A histidine on a loop, with a tryptophan and a small hydrophobic stretch of helix nearby, marks the binding site on this NUDIX domain-containing protein from Paracoccus. The binder is a nanobody.

Target sequence: MQPSNGECRGRGRQPSQLTSRSSGLTCLRDDYDSIPFPAHWDLPGGGAEPDENPVECALRELHEEFGLRLTTDRLSGRVYPSVTPPGFDSWLFSGRITEAEIAAIRFGDEGQEWQMMPIALFVAHPRAVPHFRSRVAQVLGL

Starting nanobody: QVQLQESGGGLVQAGGSLRLSCAASGSNIESYPAGWYRQAPGKQREFVAISLGSDSDYAGSVKGRFTISRDNAKNTVYLQMNSLEPEDTAVYYCNVKEGPVEYWGQGTQVTVSA

The two are predicted to dock like this:
Amino acid sequence: MQPSNGECRGRGRQPSQLTSRSSGLTCLRDDYDSIPFPAHWDLPGGGAEPDENPVECALRELHEEFGLRLTTDRLSGRVYPSVTPPGFDSWLFSGRITEAEIAAIRFGDEGQEWQMMPIALFVAHPRAVPHFRSRVAQVLGL
Amino acid sequence: QVQLQESGGGLVQAGGSLRLSCAASGSNIESYPAGWYRQAPGKQREFVAISLGSDSDYAGSVKGRFTISRDNAKNTVYLQMNSLEPEDTAVYYCNVKEGPVEYWGQGTQVTVSA
Repeated sequence: MQPSNGECRGRGRQPSQLTSRSSGLTCLRDDYDSIPFPAHWDLPGGGAEPDENPVECALRELHEEFGLRLTTDRLSGRVYPSVTPPGFDSWLFSGRITEAEIAAIRFGDEGQEWQMMPIALFVAHPRAVPHFRSRVAQVLGL
Repeated sequence: QVQLQESGGGLVQAGGSLRLSCAASGSNIESYPAGWYRQAPGKQREFVAISLGSDSDYAGSVKGRFTISRDNAKNTVYLQMNSLEPEDTAVYYCNVKEGPVEYWGQGTQVTVSA
């Protein structure tokens, strides 16, 4: 198979909703005017690299941004239309993490900070990425 | 139904402090996200603070100066505002979110003079 125009094809964001009890892992986006949703609470994730399927992307981003080493059996996925950029798929992965894994987090250089935010707070938060608020609420039947 | 009543607004000099109260009636709000918003004349209503349990978050412009808190026995949410600036002048509104349903108070005026 020869790629002809596939540089960013199929590359929406692949967010992960990792939960412990009633809280989920979130990060505060950098406050740059040049990015979408600056200074909003976001889910971990990013765009796929070449030859990377969505779950591989989610696991790589979790490792790079938080130092988490999870396996595919920890995650289940649901597909949505990508918002930034439109025209691609965006997989929302869900899974649980342990207190030991949370305690071992090493936050990377991307973003301002992280926290385990109560899910009810995230879906109600006016400074959280709006389409992720909706999708988290939908998945949890909120 | 939840009814919200704000109080504690007023006129204060720059550098001063005020404490706003939002008393809820009709239902207990302990388990619901509650927050404060404000609207200056001619501007859109903007986020100030939000709280659920022991968790809270703030708009960047008020972080370090304002503190949201609750007294669940009184079914009341507070906003402690310190180091007030003229730019904080606005009508302050209490908000409570019960899932998709939002409740708003009528607002209390805060005026900060130079």

Every structure and binding effect here is predicted, and none has been measured. Numbering runs sequentially along each chain, without an antibody scheme, and residues belong to the binder unless marked as the target's.

At the start, D57 in CDR2 hydrogen-bonds to that histidine and tryptophan, target H125 and W41. P33, I50, L52 and K97 cover the target's helical A120, L121 and A124, while D55 meets target P118. Framework Y37 and F47 lie along the target loop from H125 to R127, and K63 forms a salt bridge with target E113. Each candidate is compared with its parent, the best design so far.

Problem: Could S31→D/D55→V weaken the interaction with the target?

Solution: Unlikely; it is predicted to strengthen it. V55 keeps the aspartate's contact with target P118 and adds target L121, which P33 now reaches too. Valine plausibly suits these nonpolar neighbours better than a charged group does. Position 31 makes no lasting contact either way, though its contribution cannot be separated. Both swaps carry forward.

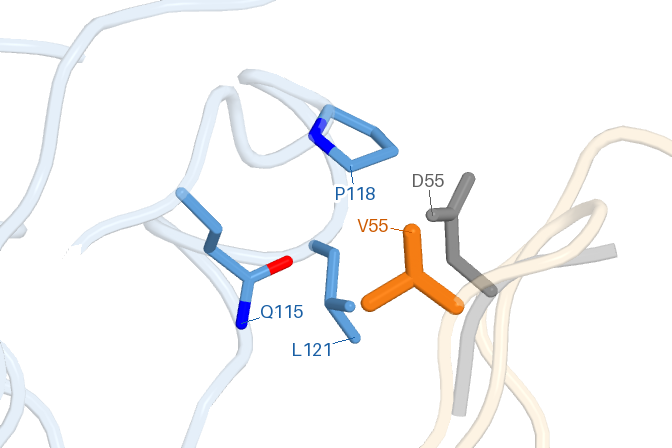
D55→V beside target Q115, P118 and L121, with the old side chain gray, the new one orange and target residues blue. Throughout, dashed lines are the polar contacts of just the one model drawn; some don't hold up in repeat predictions, and the text doesn't count them.

Problem: How does P33→I/L52→V/D57→L change affinity?

Solution: It probably lowers it sharply, and no reliable binding arrangement emerges. Leucine cannot make D57's side-chain hydrogen bonds, and valine may fall short of target A120 and L121, which L52 reaches.

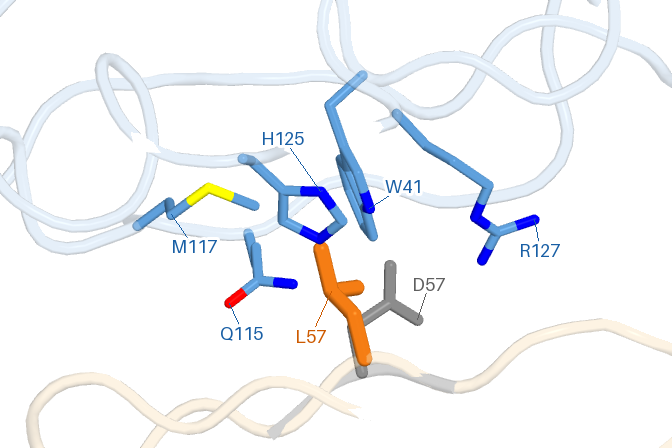
D57→L laid onto the parent's pose, near target W41, H125 and R127.

Problem: Is the binder improved by S51→A/L52→R/V55→Y?

Solution: It appears not; predicted binding is far worse, and the nanobody cannot be placed with confidence. S51 only grazes target L121, but L52 and V55 both rest against it. Arginine's charge and tyrosine's bulk may fit that hydrophobic surface poorly.

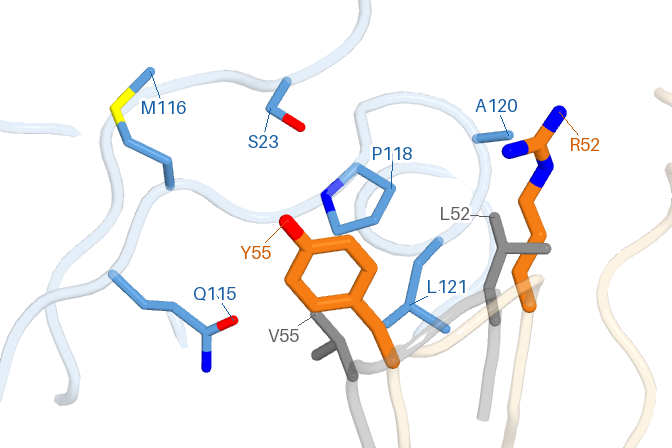
V55→Y and L52→R with target P118, A120 and L121.

Problem: Is the I50→S/L52→E/D57→R version a better binder than the parent?

Solution: No, it is modelled as much poorer, with no dependable complex. Two hydrophobic neighbours of target L121 turn polar, and the aspartate bonded to target W41 and H125 becomes long and positive. Any of these could be costly.

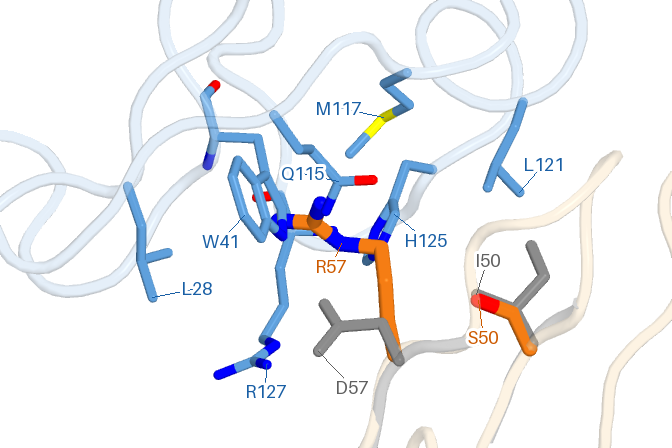
D57→R and I50→S overlaid on the parent's pose, with target W41, L121 and H125.

Problem: Does L52→I/D57→N leave binding better or worse?

Solution: Far worse in the prediction, which leaves the new contacts unresolved. Both swaps look mild, but isoleucine branches differently beside target A120 and L121, and asparagine removes the charge facing target W41 and H125. Exact shape, charge or both may matter.

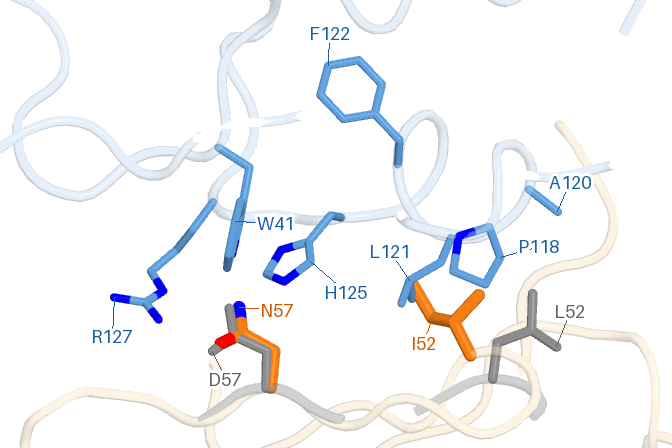
L52→I and D57→N on the parent's pose, with target W41, A120, L121 and H125.

Problem: Could P33→V/G99→F/V101→A weaken the interaction?

Solution: Unlikely; it is expected to stay similar. V33 keeps target L121 and A124 and adds target A120. F99 reaches target A137 and L142, where glycine had no steady partner, and K97 gains a hydrogen bond to the backbone of target A124. Position 101 stays unengaged. The extra contacts bring no evident gain, so the parent stays.

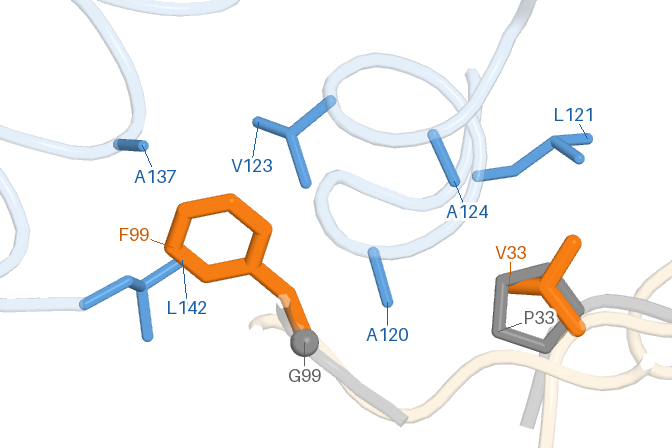
P33→V and G99→F with target A120, L121, A124, A137 and L142.

Problem: What does S51→A/L52→P/Y58→I do to affinity?

Solution: Predicted affinity drops steeply, and the binder's placement becomes uncertain. S51 and Y58 offer little direct contact in the parent, so suspicion falls on proline, which removes leucine's reach toward target A120 and L121 and constrains the CDR2 backbone. The swaps are not tested separately, however.

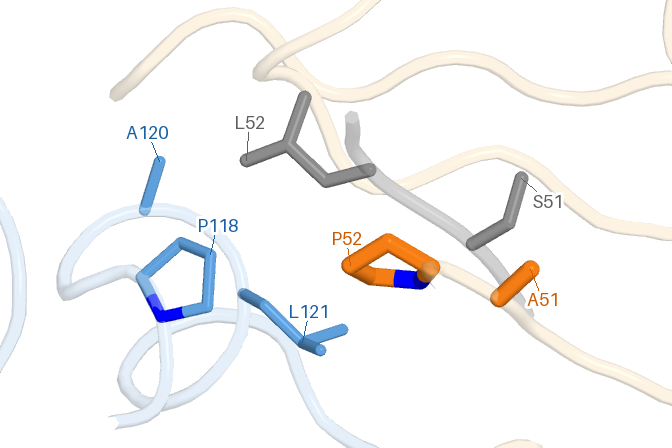
L52→P and S51→A near target P118, A120 and L121.

Problem: Does P33→A/L52→V/D57→G improve the binder?

Solution: Apparently not; computed binding worsens greatly, without a trustworthy structure. All three residues shrink, which would thin the cover over the target helix and remove the side chain that bonds to target W41 and H125.

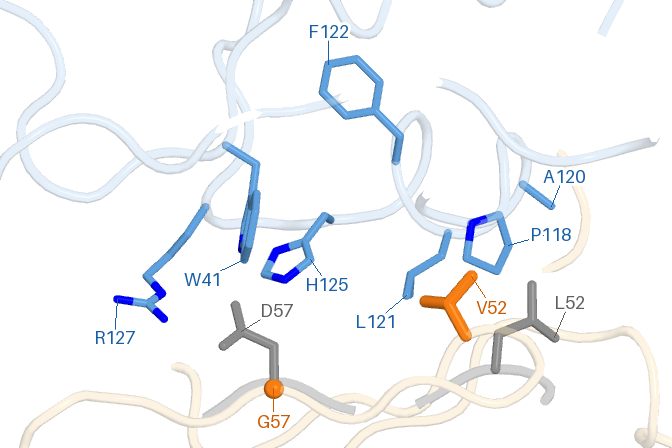
L52→V and D57→G on the parent's pose, with target W41, A120, L121 and H125.

Problem: Would S51→K/L52→I/V55→I make a better binder than the parent?

Solution: No, a far poorer one is predicted, with no settled orientation, even though D57 remains. Isoleucines keep the surface facing target P118, A120 and L121 hydrophobic, so their shape or the new lysine may be responsible.

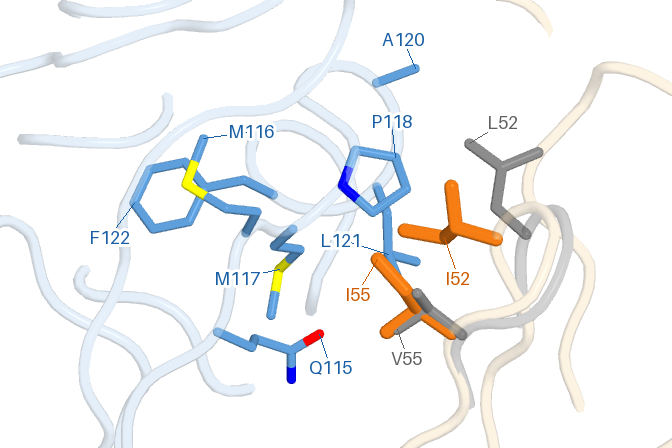
L52→I and V55→I laid onto the parent's pose, near target P118, A120 and L121.

Problem: Is binding better or worse with I50→F/D57→L?

Solution: It is computed to be much worse, and no convincing complex forms. I50 and D57 both touch target H125 in the parent. A phenyl ring may crowd that spot, while leucine gives up the hydrogen bonds.

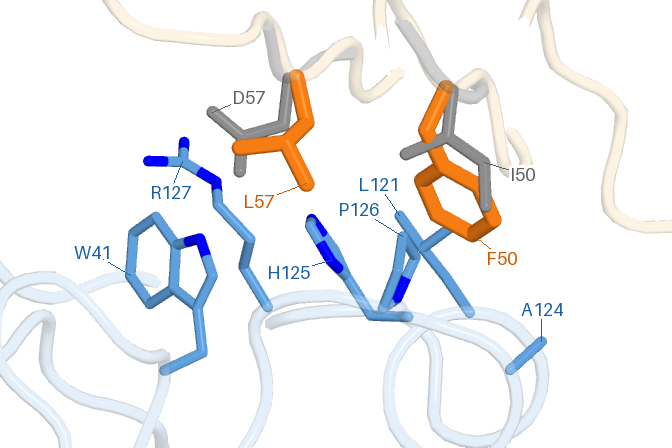
D57→L and I50→F overlaid on the parent's pose, with target W41, L121 and H125.

Problem: Could I50→L/D57→G weaken the interaction?

Solution: Yes, it is predicted to weaken it severely, leaving the bound geometry in doubt. Position 50 stays hydrophobic and similar in size, so losing D57's bonds to target W41 and H125 is the simpler explanation, though leucine may also fit badly.

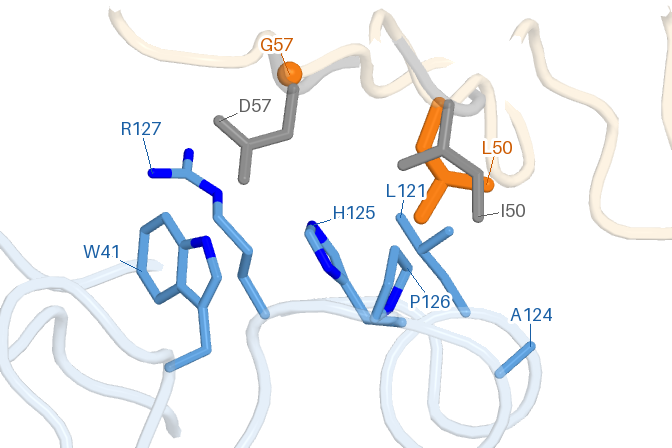
I50→L and D57→G on the parent's pose, beside target W41, L121 and H125.

Problem: How does N28→S/P33→V/K97→Q change affinity?

Solution: It raises predicted affinity. Valine retains proline's contacts with target L121 and A124, glutamine only brushes target A124 where lysine leaned on it, and position 28 has no stable contact before or after. These contacts do not explain the gain. P33→V also appeared in an earlier neutral candidate, so its companions may matter. All three swaps carry into the new parent.

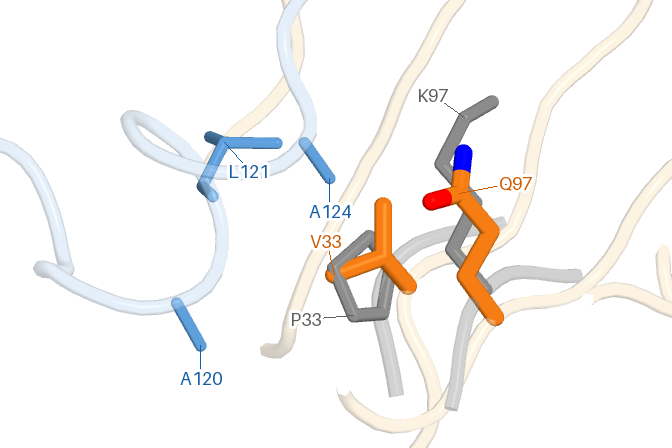
P33→V and K97→Q with target A120, L121 and A124.

Problem: Is the binder improved by E98→N/G99→F?

Solution: It appears not; modelled binding is about the same. Position 98 stays out of contact, while F99 newly meets target V123, A137 and L142. I50 and Q97 settle against target A124, but L52 loses target A120. Again a wider footprint brings no clear benefit, and the parent is kept.

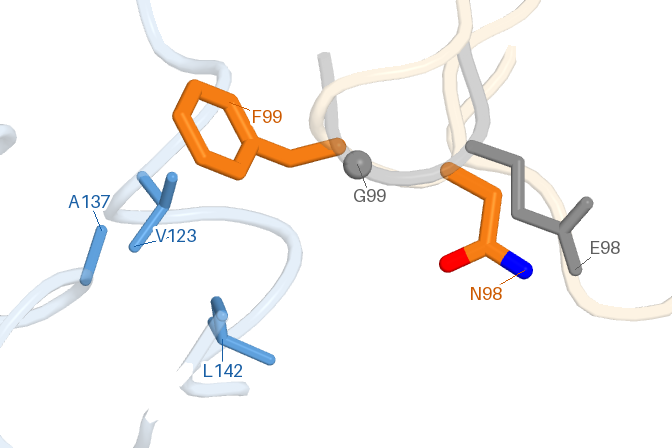
G99→F and E98→N with target V123, A137 and L142.

Problem: Does the S28→N/V55→Y/S56→T version outdo the parent?

Solution: No, it is expected to bind more weakly. Tyrosine keeps valine's contact with target P118, which L52 now also touches, but loses target L121. Positions 28 and 56 remain unengaged. This fits the idea that reaching target L121 from position 55 helps, although the other swaps could contribute.

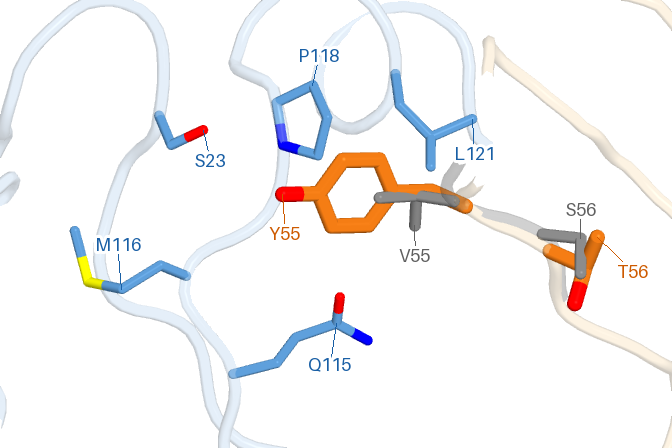
V55→Y and S56→T with target Q115, P118 and L121.

Problem: Does V33→I/S51→G/L52→Y leave binding better or worse?

Solution: Worse, by prediction. Y52 keeps target A120 and L121 and adds target P118. However, I33 holds target L121 while losing target A124, and G51 gives up serine's faint touch on target L121. Bulkier side chains or a looser CDR2 may disturb the fit.

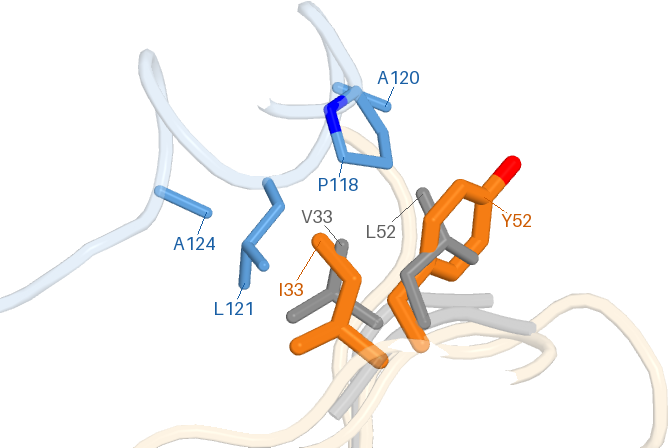
L52→Y and V33→I with target P118, A120, L121 and A124.

Problem: Could V33→F/L52→V/Q97→M weaken the interaction?

Solution: Yes, a large loss is predicted, with no reliable placement. Phenylalanine may be too big where V33 meets target L121 and A124, and valine too short to replace L52. Methionine's effect, at a position that only skims target A124, is unclear.

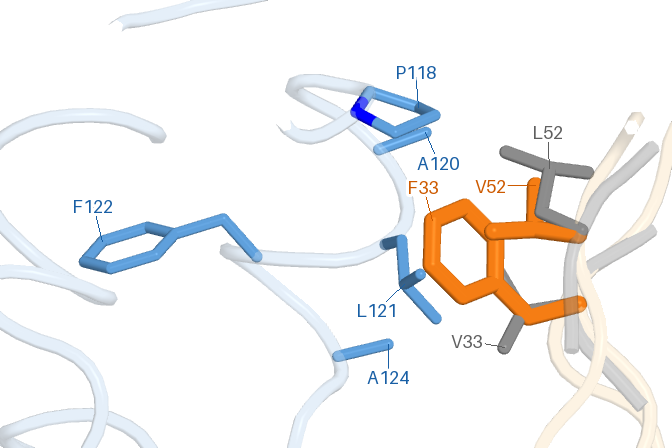
V33→F and L52→V on the parent's pose, near target A120, L121 and A124.

The best design overall carries N28→S/S31→D/P33→V/D55→V/K97→Q. It is predicted to bind far better than the start, with moderate confidence in its interface.

Final nanobody: QVQLQESGGGLVQAGGSLRLSCAASGSSIEDYVAGWYRQAPGKQREFVAISLGSVSDYAGSVKGRFTISRDNAKNTVYLQMNSLEPEDTAVYYCNVQEGPVEYWGQGTQVTVSA

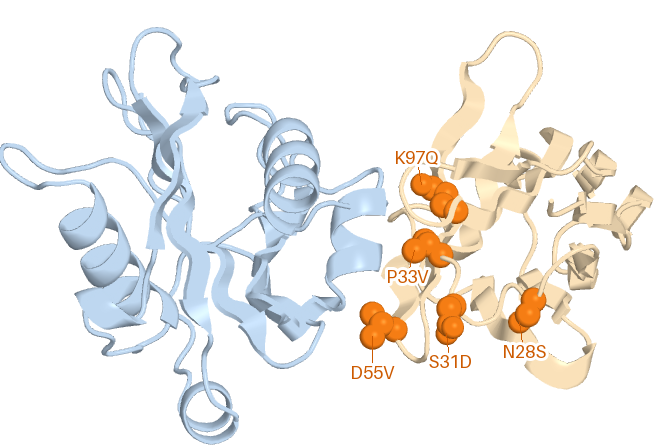
The final complex, with the target pale blue, the binder pale orange and side chains that differ from the start as orange spheres.

For this target, the predictions favor medium-sized aliphatic side chains around its L121: V33, I50, L52 and V55, which also reach target A124, H125, A120 and P118, respectively. Beside them they favor aspartate at 57, hydrogen-bonded to target W41 and H125. The aromatic Y37 and F47, never varied, cover the target loop around P126.

The predictions argue against replacing I50, L52 or D57, even conservatively: every candidate that does so fares worse, though none changes one alone. Aromatic rings at 33 or 55 likewise appear only in poorer candidates, and extending the interface with phenylalanine at 99 shows no predicted advantage.